The surface covered by the binder was built from helices and was largely greasy, with leucines, a phenylalanine and tryptophans exposed along it. Arginines, aspartates and glutamines were scattered among them, so a partner had to offer both nonpolar side chains and well-placed polar ones. The target was a bacterial DNA-binding transcriptional regulator of the ArsR family, and the binder was an 83-residue minibinder of three helices. Both the structures and the binding outcomes described here were computed by structure prediction; none was measured.

The target sequence was: MPKRAGEESGSADAALDGVFHALSDPTRRQVVERLGQGPATTSDLARPFDMALPSFTQHLTVLERSGLVTSEKKGRVRTYRLATQPLERVDTWLAVQRTRWTRRLDQLDSLLYDLKEQQR

The starting binder, which served as the first template, was: SISVKQLEEKIEEFLRKHGRQQKRQLKVLKEISDEAAKLMEKIIRMMEKLLRDNPWALYAAIGELDSLLSRIISIMEEIKAAQ

Folding the sequences together gives this model.
């Protein structure tokens, strides 16, 4: 069993996993896209979908748990808003992956050069 | 299109077939590295589309390819150290 040294790293990875998991469903992606245009009530968000409201509300719960949306209740009306920080985290993570891949390709080229020189 | 699984199969075949002939090892390792680079470039070019259309598949593909690159590097380092 490896050490628990990765718990701090695992927490950041778990947050990112949660965002990508939340975005894995087409209904949730359409909700996020709609909220990109501005805040909306539960009824507004549910209207385009042919599903029971309790089933639709489960999607909103997943989005809220992932941090992609927030909500505020005023009276009997709940309004959802897109939270931009998790999407910015995804963009940053993708940029980091591009940089890592460039470095790893350079490392591969270096190793291939070293192995070629050994055959001289 | 080439997948991570196809590249993994090429690595396993390499280890089985070419472990004793150093010159053939280098040629096959270069081919595997070139194909991995092409796959990375393809994923980078399609990132925005994949993020929109299938974010989970993009996330999984990035993780799998990163693991594959680590394995290729490790194999090359082992071969270098054995020299």
């Amino acid at each position: 069993m490896p050490k628990r040294a990765g718990e701090e790293s695992g927490s950041a990875d778990a947050a990112l996993d949660g965002v990508f998991h939340a975005l894995s469903d087409p209904t949730r992606r359409q909700v996020v896209e709609r909220l990109g245009q501005g805040p909306a009530t539960t009824s507004d968000l549910a209207r385009p979908f042919d599903m029971a409201l309790p089933s639709f509300t489960q999607h909103l719960t997943v989005l809220e748990r992932s941090g992609l949306v927030t909500s505020e209740k005023k009276g009997r009306v709940r309004t959802y808003r897109l939270a931009t920080q998790p999407l910015e985290r995804v963009d940053t993570w993708l940029a980091v992956q591009r940089t890592r891949w460039t470095r790893r390709l350079d490392q591969l080229d270096s190793l291939l050069y070293d192995l070629k020189e050994q055959q001289r | 299109s080439i997948s991570v699984k196809q590249l993994e199969e090429k690595i396993e075949e390499f280890l089985r077939k070419h472990g004793r002939q150093q010159k053939r090892q280098l040629k096959v390792l270069k081919e595997i590295s070139d194909e991995a680079a092409k796959l990375m470039e393809k994923i980078i070019r399609m990132m925005e589309k994949l993020l929109r259309d299938n974010p989970w598949a993009l996330y999984a593909a990035i993780g799998e390819l990163d693991s594959l690159l680590s394995r290729i590097i490790s194999i090359m380092e082992e071969i270098k150290a054995a020299q």

In the starting model, helix 3 of the binder carried most of the contacts. Its Tyr59 and Ile62 lay against the target's Trp93, and its lower half followed the target's long helix from Arg104 to Asp114. Helix 2 leaned on the target's Trp101, and helix 1 touched the far end, around Leu112 and Gln119.

The first variant was D66N/L69Y, on helix 3. Asp66 had formed salt bridges with the target's Arg100 and Arg104, and Leu69 had packed against Arg104. With both swaps installed, the binder was predicted to prove an inferior binder, and the template was kept. The model gave no reliable placement for either new side chain, and the pair alone could not show which swap did the harm.

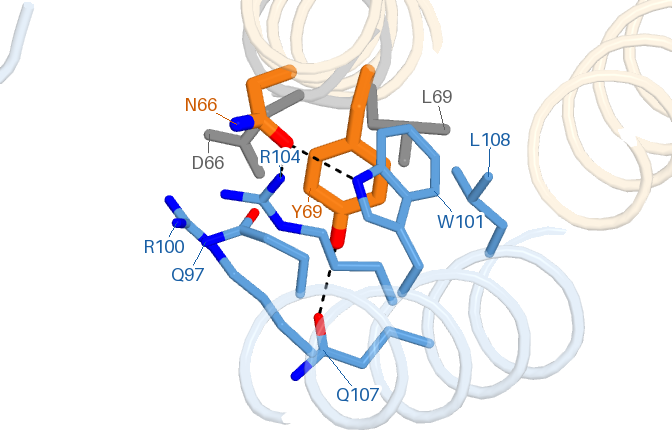
Close-up of D66N/L69Y near the target's Gln97, Arg100, Trp101, Arg104, Gln107 and Leu108, with the old side chains in gray, the new ones in orange and the target's residues in blue. Dashes in these pictures mark polar contacts in a single prediction; the discussion ignores those that don't recur across predictions.

I62Q was examined next. Ile62, midway along helix 3, had packed between the target's Trp93, Gln97 and Trp101. Predicted binding was greatly diminished by the swap, and the template stood. No trustworthy pose emerged; the likely reason is that a polar amide was a poor replacement for a greasy side chain between two tryptophans.

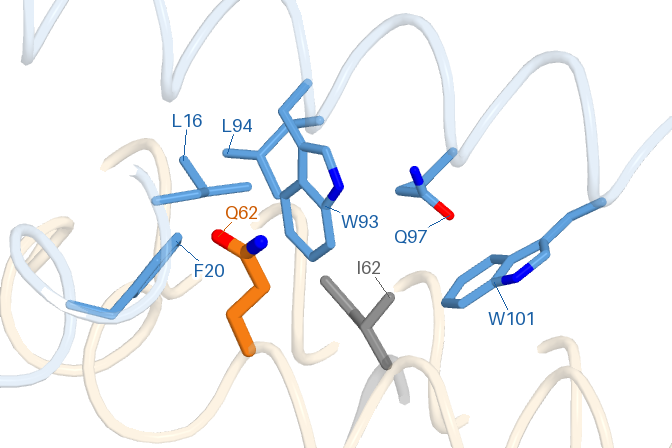
Close-up of I62Q, laid onto the earlier design's pose, with the target's Leu16, Phe20, Trp93, Leu94, Gln97 and Trp101.

The next variant, L29E/M47I, changed helices 1 and 2. Leu29 had only grazed the target's Leu112 and Leu115, while Met47 had packed on Leu94 and Arg98. The computed verdict was much reduced binding, so neither swap was carried forward. The interface was not confidently modelled. A charge facing two leucines may have been costly, but the share owed to M47I was unresolved.

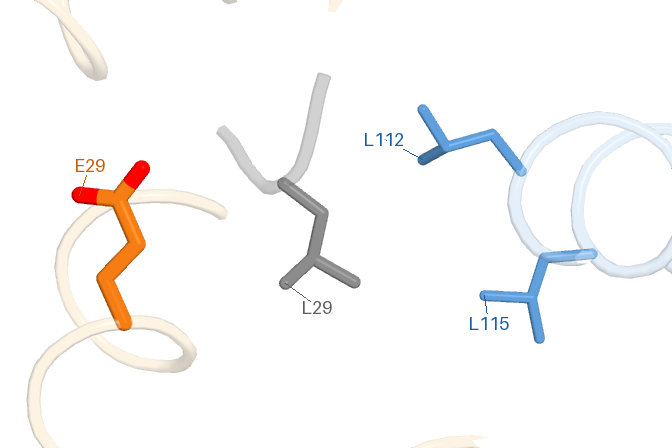
Close-up of L29E, laid onto the earlier design's pose, with the target's Leu112 and Leu115.

D53W/P55E fell where helix 2 gives way to helix 3. The backbone of Asp53 had hydrogen-bonded to the target's Arg29, and Pro55 had packed on Phe20, Leu23 and Arg29. Binding after the two swaps was predicted to be far worse than that of the template, which was retained. Neither new residue could be placed with confidence. Glu55 would have put a charge near Phe20 and Leu23, a plausible cost, though the swaps were not separated.

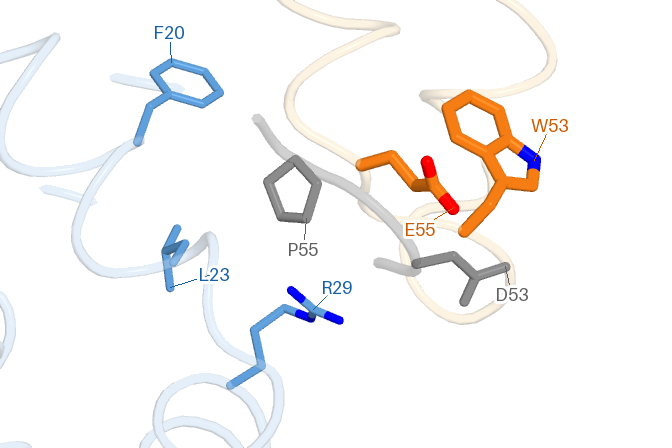
Close-up of D53W/P55E, laid onto the earlier design's pose, with the target's Phe20, Leu23 and Arg29.

K80N affected the end of helix 3, where Lys80 had packed on the target's Asp114 and formed a salt bridge with it. With K80N installed, the binder was predicted to prove a far inferior binder, and Lys80 stayed. The new contacts could not be read from an uncertain model, but asparagine carries no charge to pair with Asp114, which probably contributed.

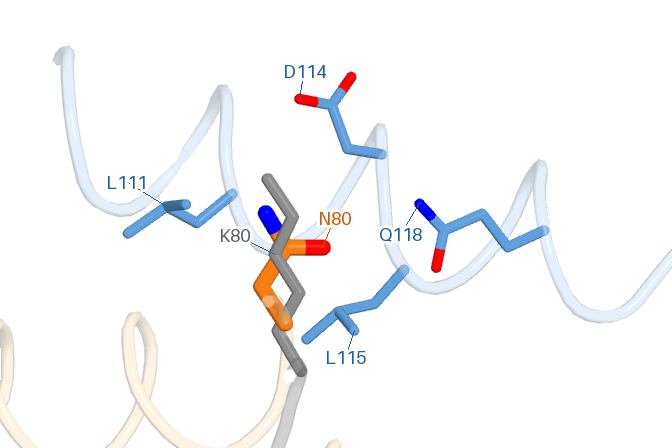
Close-up of K80N with the target's Leu111, Asp114, Leu115 and Gln118.

M40L/M47A was then examined on helix 2. Met40 had packed on the target's Trp101 and Leu105, and Met47 on Leu94 and Arg98. Predicted binding was strongly diminished, and both methionines remained in the template. No dependable interface was returned. Alanine at position 47 would have offered much less surface for packing, a possible cause that the joint test could not isolate.

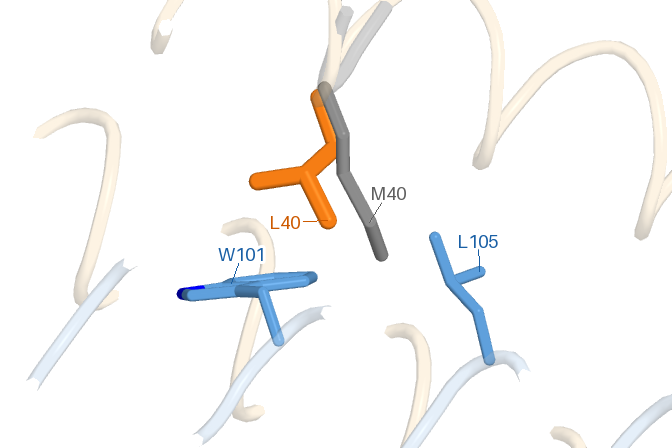
Close-up of M40L with the target's Trp101 and Leu105.

Y59F/E77R placed two swaps on helix 3. Tyr59 had packed among the target's Leu16, Asp17, Phe20 and Trp93 and hydrogen-bonded to Asp17; Glu77 had hydrogen-bonded to Gln107 and packed on Leu111. The predicted verdict was much reduced binding, and the template was unchanged. The pose was too uncertain to reveal new contacts, and the loss could not yet be assigned to either position.

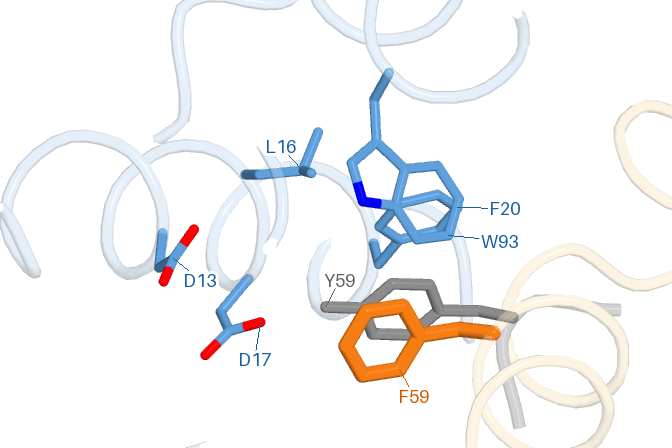
Close-up of Y59F with the target's Asp13, Leu16, Asp17, Phe20 and Trp93.

L26E changed a helix 1 residue that had packed on the target's Leu112, Leu115, Lys116 and Gln119. Binding after the swap was predicted to be on par with that of the template, and Leu26 was kept. Glu26 touched only Gln119, while the binder shifted and its Met40, Ile44 and Met47 picked up contacts with Leu108, Leu105 and Trp101 respectively. These gains may have offset the lost packing.

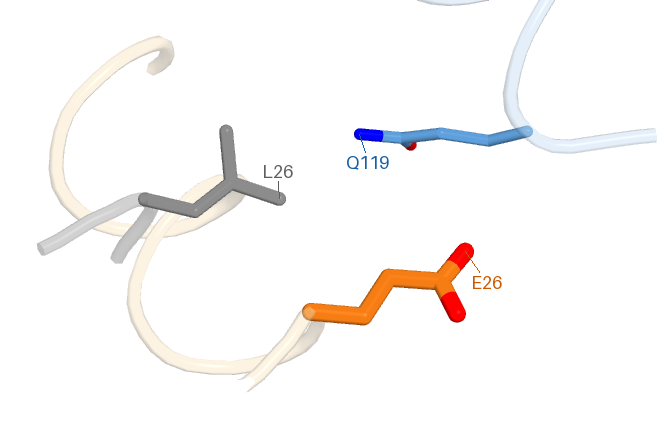
Close-up of L26E, with the old binder laid onto the new pose, and the target's Gln119.

Y59I returned to Tyr59, with its packing against Leu16, Asp17, Phe20 and Trp93 and its hydrogen bond to Asp17. With Y59I installed, the binder was predicted to prove a far inferior binder, so tyrosine remained. The model did not settle on a credible interface. Isoleucine is nonpolar but has no aromatic ring to set against Phe20 and Trp93, a likely part of the loss.

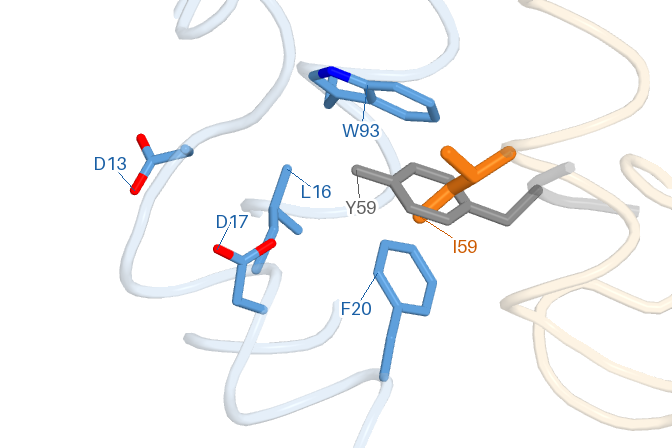
Close-up of Y59I with the target's Asp13, Leu16, Asp17, Phe20 and Trp93.

Next, L69E was examined on its own. Leu69 had packed on the target's Arg104. Predicted binding was severely diminished, and leucine stayed. Opposite charges alone evidently did not secure a good interface here, as no firm pose was found; the contacts gave no clear explanation.

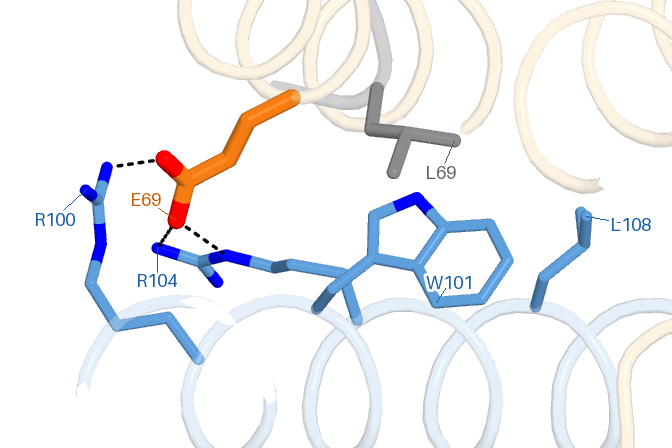
Close-up of L69E with the target's Arg100, Trp101, Arg104 and Leu108.

S70A/I73L altered two further residues of helix 3. Ser70 had hydrogen-bonded to the target's Arg104, and Ile73 had packed on Arg104, Gln107, Leu108 and Leu111. The computed verdict was much reduced binding, and both original residues were retained. The variant's contacts were not resolved. Alanine could not replace the serine's side-chain hydrogen bond, but the effect of I73L remained unknown.

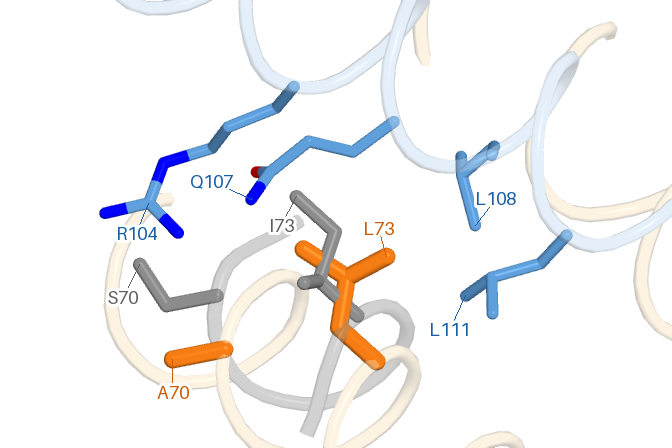
Close-up of S70A/I73L with the target's Arg104, Gln107, Leu108 and Leu111.

D66N was then taken alone, replacing the aspartate that had formed salt bridges with the target's Arg100 and Arg104. Binding after the swap was predicted to be far better than that of the template, and D66N was carried forward. Asn66 hydrogen-bonded to Gln97 and Trp101, and the backbone of the binder's Arg52 gained a hydrogen bond to Arg29. A neutral amide may have suited this mixed polar and aromatic spot better than a full charge. Set beside the first variant, the result also pointed to L69Y as the harmful partner there.

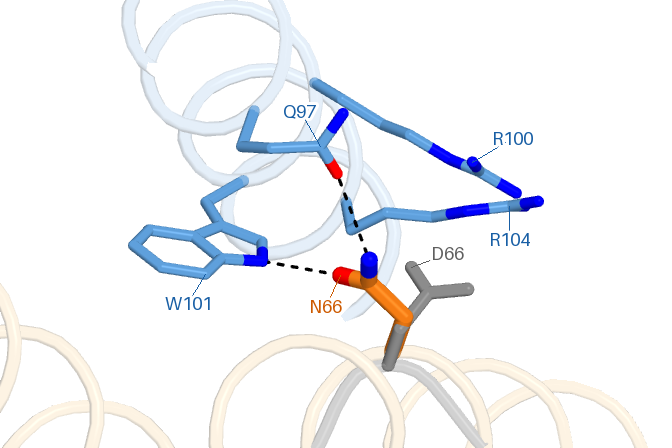
Close-up of D66N with the target's Gln97, Arg100, Trp101 and Arg104.

On this new template, E8Q/M47F changed helices 1 and 2. Glu8 had made no steady contact with the target, and Met47 now packed only on Leu94. With the pair installed, the binder was predicted to prove a far inferior binder, and the D66N template stood. Neither side chain was reliably positioned, and the pair left the cause open.

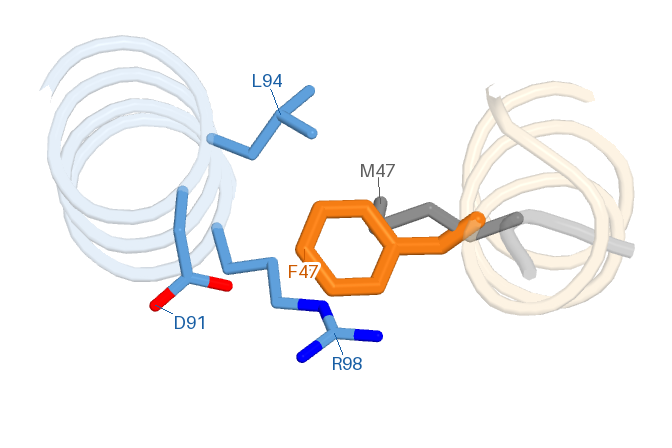
Close-up of M47F with the target's Asp91, Leu94 and Arg98.

M47F was next examined alone, again replacing a methionine that packed on Leu94. Predicted binding was greatly diminished by it, and Met47 was kept. This time the model was clear: Phe47 packed on both Leu94 and Arg98. The extra contact did not explain the loss.

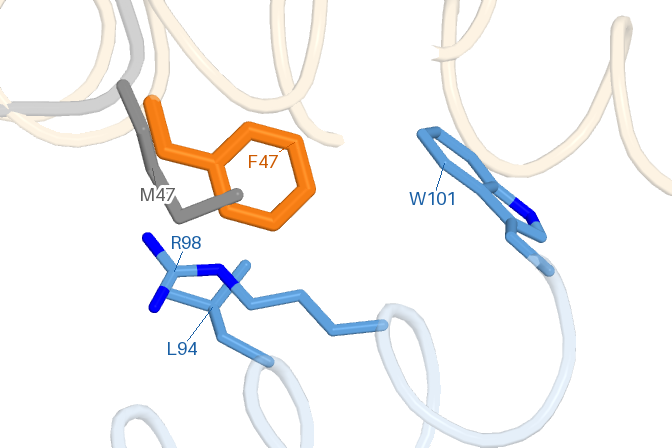
Close-up of M47F with the target's Leu94, Arg98 and Trp101.

I43V/L58N paired a helix 2 residue that had packed on the target's Trp101 with a helix 3 residue that had only brushed Leu94. The predicted verdict was much reduced binding, and neither swap was adopted. No convincing pose was available. Asparagine would have been a poor match for a leucine, but I43V could not be judged separately.

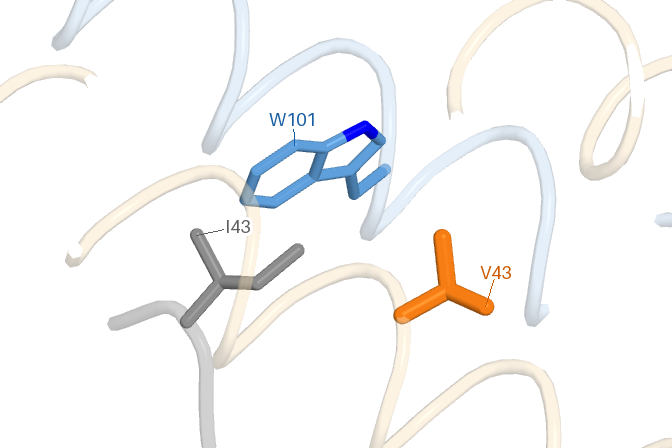
Close-up of I43V, laid onto the earlier design's pose, with the target's Trp101.

H18F/M47F joined a helix 1 swap to the helix 2 swap seen before. His18 had made no steady contact, and Met47 had packed on Leu94. Binding after the two swaps was predicted to be far better than that of the template, and both were carried forward with D66N. The binder shifted: Phe18 packed on Arg98, Trp101, Thr102 and Leu105, and Phe47 on Trp101. Ile2 and Val4 of the binder also gained contacts, with Leu87 and Asp91 and with Leu23 respectively. The added aromatic packing probably helped, and since M47F alone had fared badly, the gain depended on H18F being present.

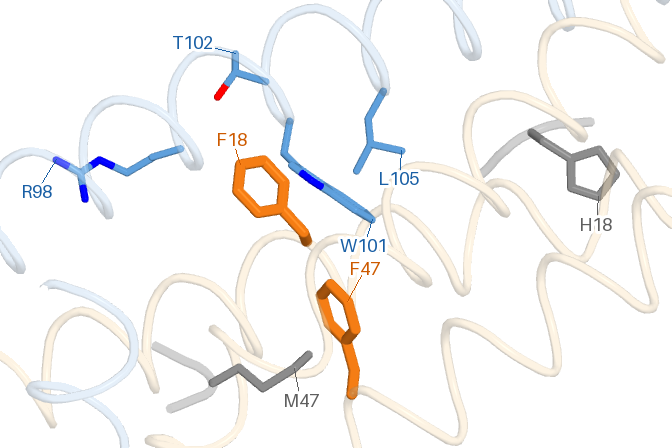
Close-up of H18F/M47F, with the old binder laid onto the new pose, and the target's Arg98, Trp101, Thr102 and Leu105.

Y59F was finally examined by itself. In the current template, the side chain of Tyr59 hydrogen-bonded to the backbone of Asp13 and packed on Leu16, Asp17, Phe20 and Trp93. With Y59F installed, the binder was predicted to prove an equivalent binder, and tyrosine was retained. Phe59 kept the packing and also touched Asp13, so the ring appeared to matter more than the hydroxyl.

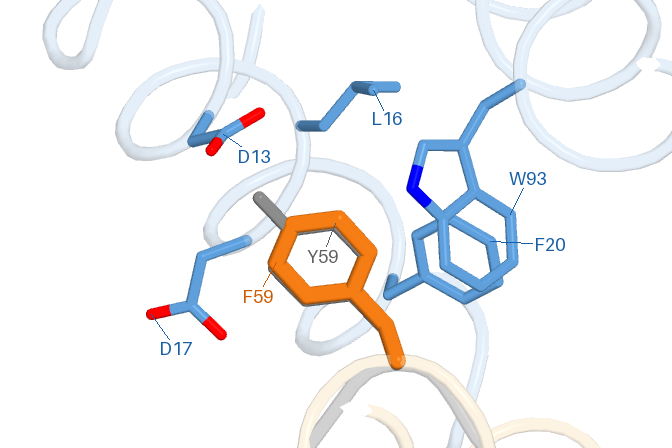
Close-up of Y59F with the target's Asp13, Leu16, Asp17, Phe20 and Trp93.

The best design overall therefore carried H18F, M47F and D66N, and was predicted to bind far better than the starting binder: SISVKQLEEKIEEFLRKFGRQQKRQLKVLKEISDEAAKLMEKIIRMFEKLLRDNPWALYAAIGELNSLLSRIISIMEEIKAAQ

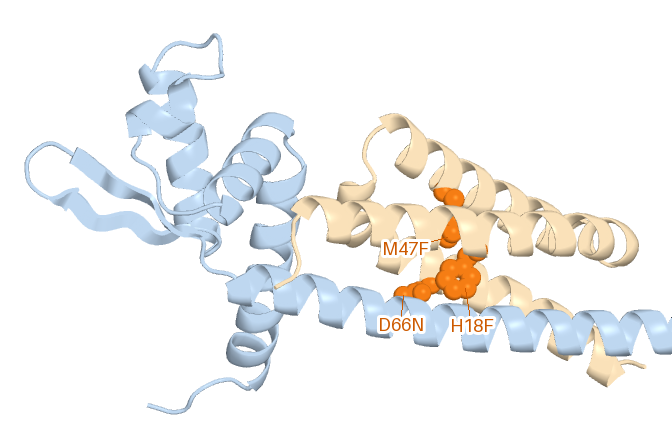
The whole final complex, with the target in pale blue, the binder in pale orange and the side chains that differ from the start as orange spheres.

Taken together, the predictions favored a binder that laid nonpolar side chains along the target's helices and kept polar groups for particular partners. On helix 3, position 59 called for an aromatic ring against Phe20 and Trp93, with tyrosine and phenylalanine equivalent in the final template and isoleucine far worse. Position 62 favored isoleucine over glutamine beside Trp93, and position 69 favored leucine over glutamate or, by comparison of two variants, tyrosine. Position 66 favored neutral asparagine over aspartate, whereas position 80 favored a lysine able to pair with Asp114. On helices 1 and 2, phenylalanines at 18 and 47 worked as a pair around Trp101; phenylalanine at 47 without its partner was best avoided, and H18F alone was untested. Position 26 tolerated glutamate. Polar or charged swaps at 29, 55 and 58, and the loss of Ser70 or Glu77, were also best treated with caution, though each was tested only alongside another swap and its own effect remained uncertain.